Mutating an antibody Fv against glutaredoxin-2

The target was mitochondrial glutaredoxin-2 from Endopterygota.

Target sequence: MSSKKLDLVKKLIESDFVVIFSKTFCPHCNVTKNIFEDIDQNFTAIELDRRKDCEEIQKVLKRITGARTVPRVFVNGVFIGGASDVKELYENGDLLKYLNNYNRT

Starting Fv, numbered sequentially along each chain: VH: EVQLVQSGAEVKKPGESLKISCQAFGYDFILYPTEWIRQMPGQGLEWIGLINLFLSRINYNENFKGQATLSADKSSSTAYLQWSSLKASDTAMYFCARPGGKSATLFRLAYWGQGTMVTVSS VL: DVVMTQTPLSLPVTPGEPASISCTSGQSLAEYVPSSSLHWYLQKPGQSPKLLIYKVSNRFSGVPDRFSGSGSGTDFTLKISRVEAEDVGVYFCSQRLGTPITFGQGTKLEIK

Predicted starting complex, target first:
Amino acid sequence: MSSKKLDLVKKLIESDFVVIFSKTFCPHCNVTKNIFEDIDQNFTAIELDRRKDCEEIQKVLKRITGARTVPRVFVNGVFIGGASDVKELYENGDLLKYLNNYNRT
Amino acid sequence: EVQLVQSGAEVKKPGESLKISCQAFGYDFILYPTEWIRQMPGQGLEWIGLINLFLSRINYNENFKGQATLSADKSSSTAYLQWSSLKASDTAMYFCARPGGKSATLFRLAYWGQGTMVTVSS
Amino acid sequence: DVVMTQTPLSLPVTPGEPASISCTSGQSLAEYVPSSSLHWYLQKPGQSPKLLIYKVSNRFSGVPDRFSGSGSGTDFTLKISRVEAEDVGVYFCSQRLGTPITFGQGTKLEIK
């Protein structure tokens, strides 16, 4: 794994307020996108299955998040979890609190 | 095993500066923020700030902006707290700490250094 | 900043008896503390603080099951079902809705 791919992933993470590393066919990824849509939160999805460097990016995601699975969800550069984590935050009312306080993490 | 090892106790005079260290072991230092907390004698805990090397971010408690400076050396896996122009009221135990995981939902302070006692007296 | 208020500040307990510590986010409506940000720490005499309970009710690794946490909204409780001599120290609640982290003033648990 090269430092170039770590830098690329960092740039992708910082490219929008909400960034979702995703695969186009993933049901968990679609649920996660629907949650952000439900709360009117714009996001950027990085569709890994449509990239030539998918495997390299997933290796970096494993290093920086602890898992290579999708979705990997970032808010203001900070990893907040996968699909089950986002769903939990949404259902208990904490997701909007994290979004509204992003500049303090 | 995750471990944070701090530099030894210091005795300072008012107006002097401070630089204490916190060396990380057993984890990837760049991937976790290092956070700093102080505890004045017989009192509670005050959060000073954090340094996040992966995101290239430093956040300070507003009460300590201009006094505290956070830095780190990636090659030695060491974080530093600097304090300019110490006052007697800065006498405290200073701790470094790291959150429990990489996710924002894991940002509780799970691992703490042993503390560095700083005494400021004339 | 979110103000965290603990009661009692001093808690003498007979060994084997239960103990209960309360943590309340401040009286202002703006200081509602979400459950995902509420944690408890124990600082034993001469030691650094150690994480005890995270996200209201989850025991950190190695924490005995006699410790439990509960609560919601602005009111949270730490309970020890049977106090042991090793449980002496100062208990802190904290919140982290972002930065800064704020701590309760501490509850000193000691053996009668």

Every structure and effect described here was computed, and none came from a measurement.

The first mutant combined H:F54Y in the heavy chain with L:P34E, L:L97S and L:T99Y in the light chain, and was predicted to bind far worse than the start. H:F54 had rested against L6, K10, I13 and I64 (target residues carry no prefix), while L:P34 and L:L97 both touched K97. The mutant could not be placed reliably on the target. Making these nonpolar side chains more polar may have been costly, but no single mutation could be blamed.

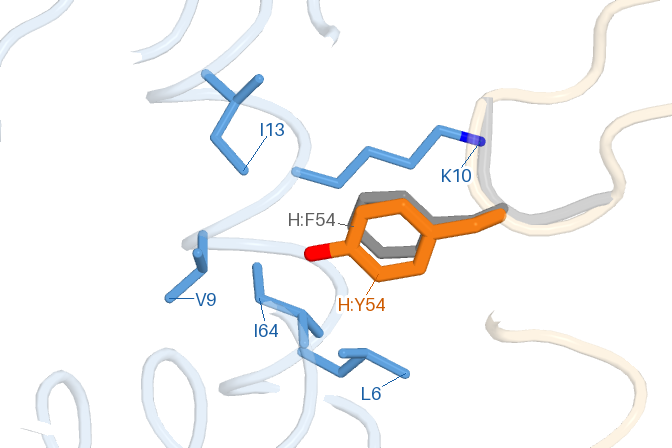
H:F54Y is overlaid on the earlier pose near L6, K10, I13 and I64, with the old side chain gray, the new one orange and target residues blue. Throughout, dashed lines are the polar contacts of just the one model drawn; the description keeps to bonds found in a majority of the models.

Pairing H:R57L with H:A104V greatly reduced predicted binding relative to the start. H:R57 had hydrogen-bonded to the backbone of N76, which a leucine side chain cannot do. H:A104 had formed a backbone-to-backbone hydrogen bond with the strand residue F79, a close approach that might leave little room for branched valine. With no dependable model of the complex, both explanations remained inferences.

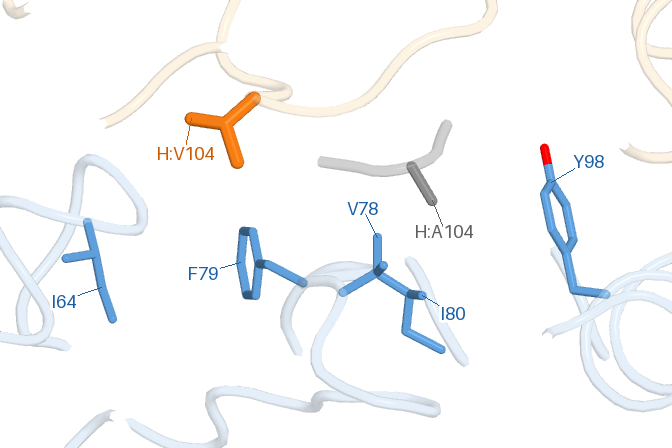
H:A104V is overlaid on the earlier pose beside V78, F79 and I80.

H:D28E and H:I30V, both in CDR-H1, were together expected to enhance affinity. H:E28 kept the salt bridge to R63 and also packed against it, plausibly because glutamate reaches one methylene farther than aspartate. H:I30 had only grazed R63, and H:V30 made no consistent contact. Elsewhere, L:S36 gained a hydrogen bond to Y98 and L:L97 lost its contact with K97. This mutant became the running best.

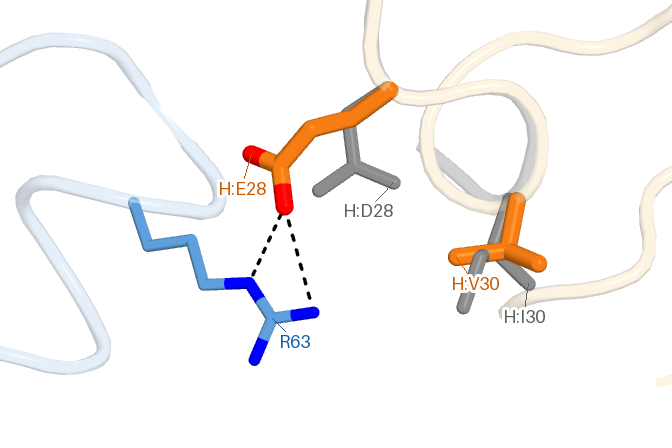
H:D28E and H:I30V are shown with R63.

With H:A104P and L:Y32V added, the Fv was predicted to bind much worse. Proline has no backbone amide hydrogen to donate, and H:P104 lost the hydrogen bond with F79 and the contact with Y102, touching V78 instead. L:V32 lost a backbone hydrogen bond to N101 and merely brushed K97. Although L:L97 gained contacts, H:T105 left L89, H:F107 left V78 and L:S36 lost its bond to Y98, suggesting a wider disturbance.

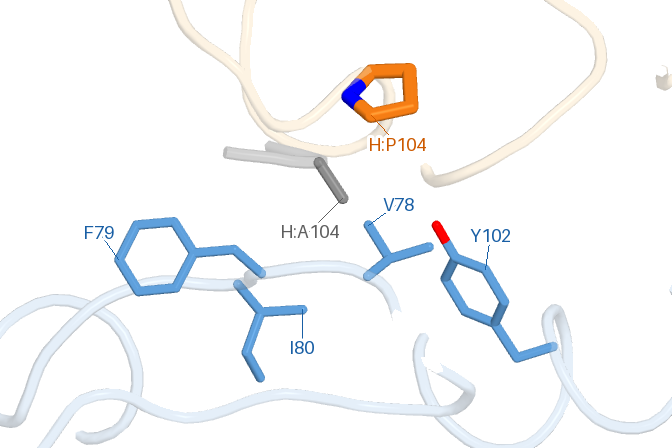
H:A104P is shown with V78, F79, I80 and Y102.

The next mutant carried H:L53K, H:L55Y, H:R57N and L:P34F, and its predicted binding was sharply reduced. In CDR-H2, H:L55 had lain against G77 and H:R57 had bonded to the N76 backbone. In CDR-L1, L:P34 had nestled against D94, K97 and Y98. Aromatic rings may have been too bulky to replace the leucine and proline, but the modelled complex was too uncertain to tell.

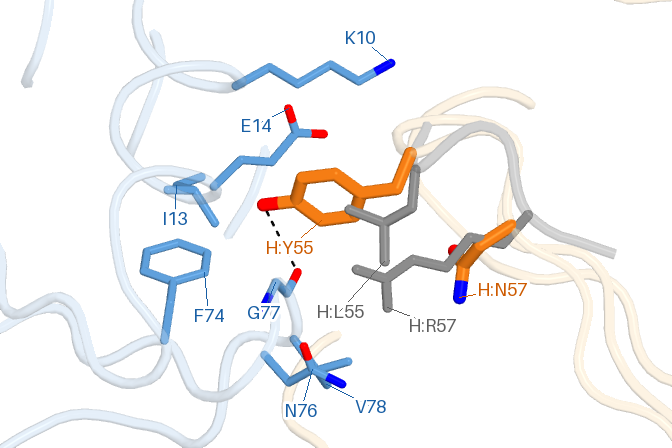
H:L55Y and H:R57N are shown near K10, N76, G77 and V78.

H:S103I alone was expected to reduce affinity severely. This CDR-H3 serine had packed against F79 and hydrogen-bonded to the backbone of I80. With isoleucine, no reliable binding arrangement emerged. Because the mutation stood alone, the loss could be assigned to this position, where a small side chain with a hydroxyl probably suited the edge of the target's strand.

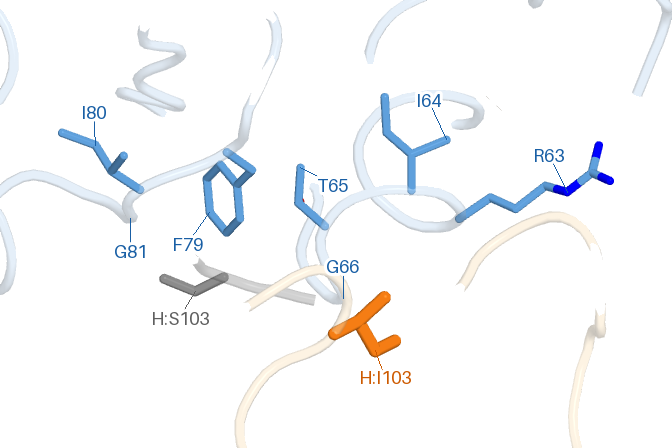
H:S103I is overlaid on the earlier pose near T65, F79, I80 and G81.

Together, H:L31I, H:F54V, H:K102S and H:S103R gave a mutant predicted to bind far worse. H:L31, H:F54 and H:K102 had all converged on I64, and H:K102 had also bonded to the R63 backbone. The new contacts could not be established. Shortening H:F54 and H:K102 could have left gaps, while arginine, like isoleucine before it, may have crowded the site of H:S103.

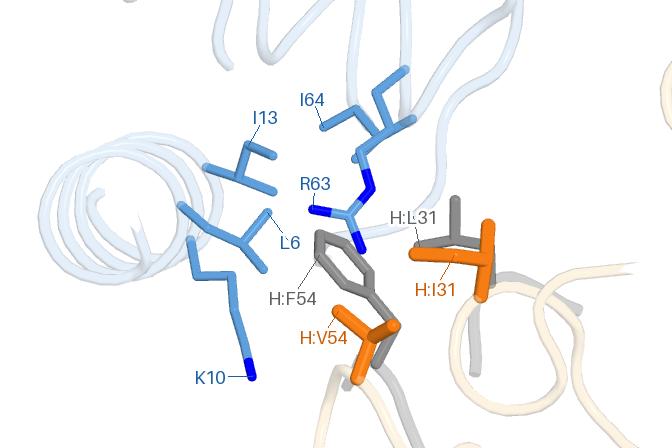
H:F54V and H:L31I are overlaid on the earlier pose with L6, K10, I13, R63 and I64.

The single mutation H:L31F improved predicted binding. Phenylalanine preserved the leucine's contacts with R63 and I64 and extended to L6. The larger ring seemed to cover more of the nonpolar surface formed by these helical residues without giving anything up. H:F31 joined H:E28 and H:V30 in the running best.

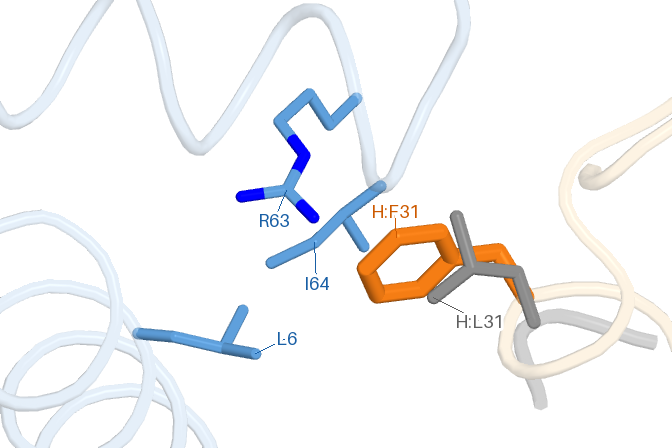
H:L31F is shown with L6, R63 and I64.

H:L55Q with L:V33D was expected to reduce affinity greatly. H:L55 had covered G77, where the lack of a side chain lets a nonpolar group lie close to the backbone, and polar glutamine may have served less well. L:V33 had made only glancing contact with K97, so its contacts explained little, and the mutant yielded no trustworthy complex.

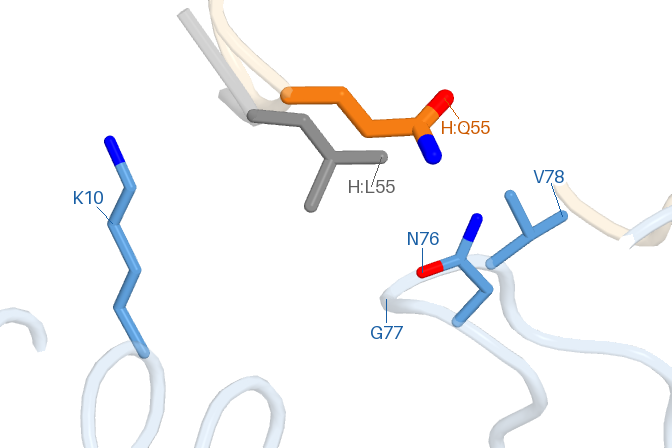
H:L55Q is shown with K10, N76, G77 and V78.

For the combination of H:F31H, L:Y32K, L:S36A and L:L97F, predicted binding was much reduced. Histidine put a more polar ring where H:F31 had met L6, R63 and I64. Alanine removed the hydroxyl through which L:S36 had bonded to D94 and Y98, and both L:Y32 and L:L97 had contacted N101. Any of these could have mattered, and the mutant's position on the target was unresolved.

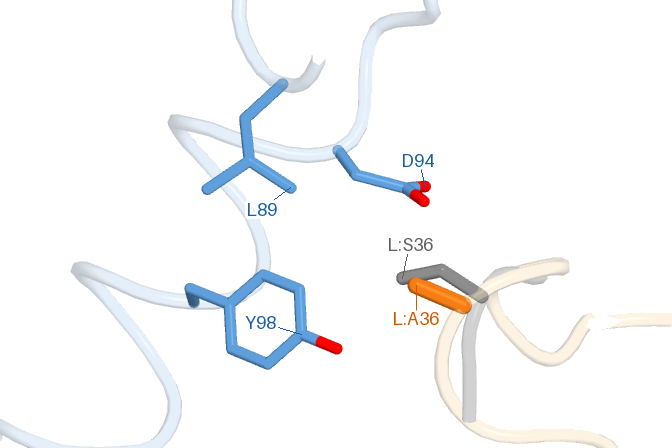
L:S36A is overlaid on the earlier pose beside L89, D94 and Y98.

A mutant bearing H:F31Y, H:F54Y, H:R57Y and L:G98L was predicted to bind far worse. Both phenylalanines had touched I64, where added hydroxyls might have been buried without partners. The bond from H:R57 to N76 was also at risk, as was the backbone hydrogen bond from L:G98 to Y102. No convincing complex was obtained. H:F54Y had now appeared in two poorly performing mutants, though never alone.

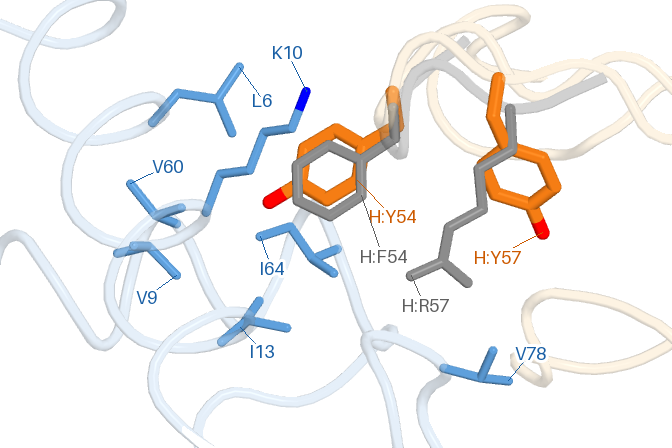
H:F54Y and H:R57Y are overlaid on the earlier pose near L6, K10, I13, I64 and V78.

Introducing H:E28R and H:S56A strongly reduced predicted binding. The first replaced the salt-bridge partner of R63 with a like charge, and the second removed the hydroxyl that had bonded to K10. Repulsion and a lost hydrogen bond were both plausible causes, but they were not tested separately, and the new interface could not be modelled with confidence.

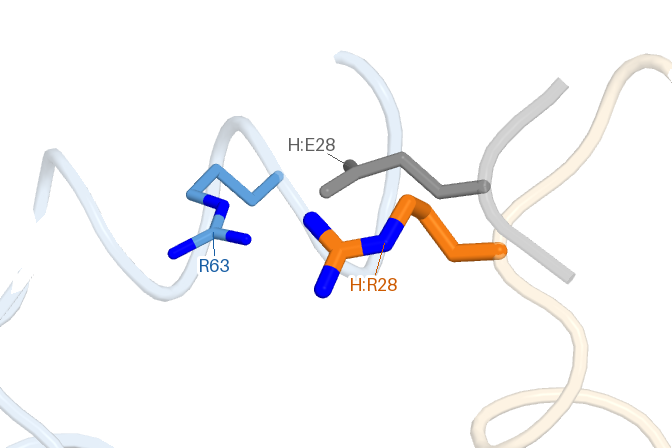
H:E28R is shown with R63.

H:V30I, H:T105L, H:R108Y and L:F60A were jointly expected to enhance affinity. H:L105 retained the threonine's contacts with L89 and Y98 and also reached D85, consistent with a larger aliphatic side chain fitting this helical surface. The restored H:I30 just skimmed L6. Neither H:R108Y nor L:F60A involved a steady target contact before or after, and L:K55 lost a salt bridge to E88. H:T105L offered the most visible explanation, but its share was not isolated. All four mutations entered the running best.

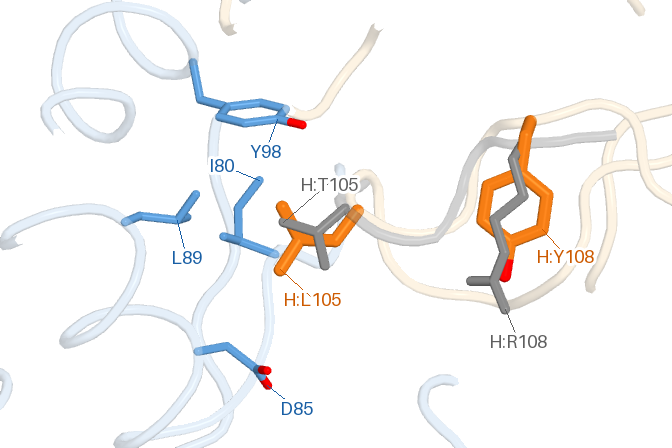
H:T105L and H:R108Y are shown with I80, D85, L89 and Y98.

With H:F31L and H:L105Y, the Fv was predicted to bind much worse. Returning to H:L31 gave up L6, the contact gained when phenylalanine was tested alone. H:Y105 no longer held against D85, L89 or Y98, perhaps because its long, rigid ring could not fit where leucine had. A larger side chain had not brought more contact here.

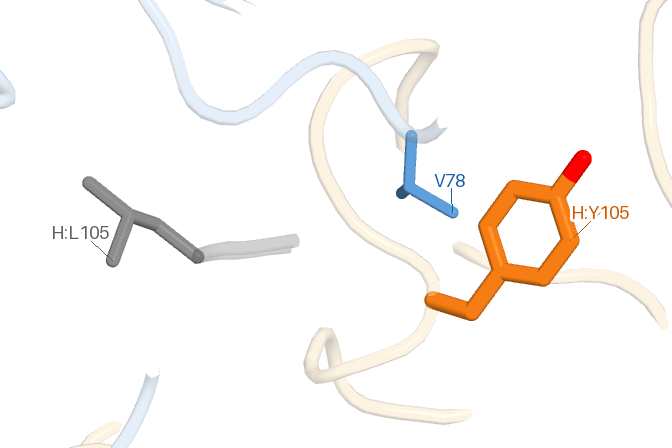
H:L105Y is shown near V78, with the old binder overlaid on the new pose.

H:S56D left predicted binding essentially unchanged. The serine's hydrogen bond to K10 became a salt bridge. Charged groups are costly to strip of water, which may have cancelled the added attraction. The running best kept H:S56.

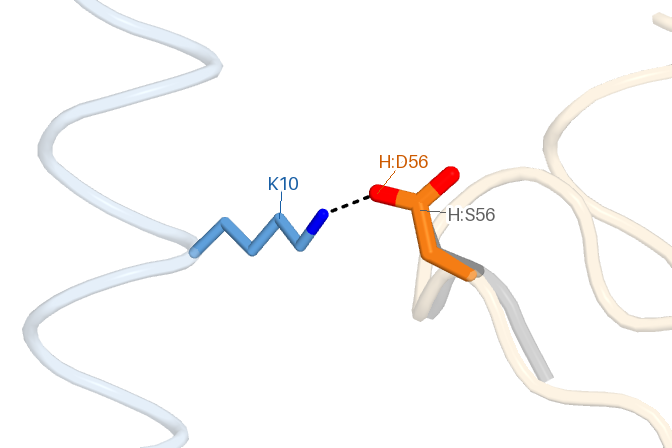
H:S56D is shown with K10.

The best design overall was the thirteenth mutant, which had a confidently modelled interface and was predicted to bind far better than the start. It carried H:D28E, H:L31F, H:T105L, H:R108Y and L:F60A, with H:I30 back at its starting identity.

Its sequence: VH: EVQLVQSGAEVKKPGESLKISCQAFGYEFIFYPTEWIRQMPGQGLEWIGLINLFLSRINYNENFKGQATLSADKSSSTAYLQWSSLKASDTAMYFCARPGGKSALLFYLAYWGQGTMVTVSS VL: DVVMTQTPLSLPVTPGEPASISCTSGQSLAEYVPSSSLHWYLQKPGQSPKLLIYKVSNRASGVPDRFSGSGSGTDFTLKISRVEAEDVGVYFCSQRLGTPITFGQGTKLEIK

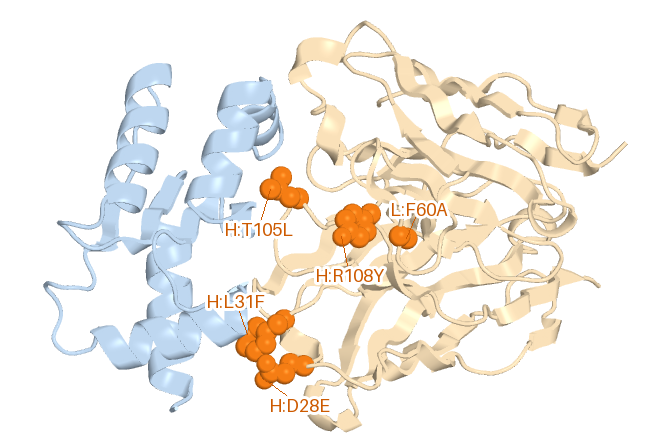
The whole final complex is shown with the target pale blue, the binder pale orange and side chains that differ from the start as orange spheres.

Against this target, the predictions favored nonpolar rings at H:F31 and H:F54 over the patch around L6 and I64, with an acidic H:E28 beside R63. Of the gains, only that from H:F31 was isolated. Along the F79 and I80 strand, they favored small residues at H:S103 and H:A104 that hydrogen-bonded to the target's backbone, followed by an aliphatic H:L105 against L89 and Y98. The best design also kept nonpolar H:L55 on G77, the long donors H:R57 and H:K102 at the backbones of N76 and R63, and a polar partner for K10, where H:S56 and H:D56 served about equally. In the light chain, compact L:P34 and the hydroxyl of L:S36 engaged D94 and Y98.

The clearest thing to avoid was bulk in place of H:S103. On the weaker evidence of combined mutations, the predictions also disfavored proline or valine for H:A104, tyrosine for H:L105, a positive charge facing R63, and more polar or smaller replacements for H:F31 and H:F54.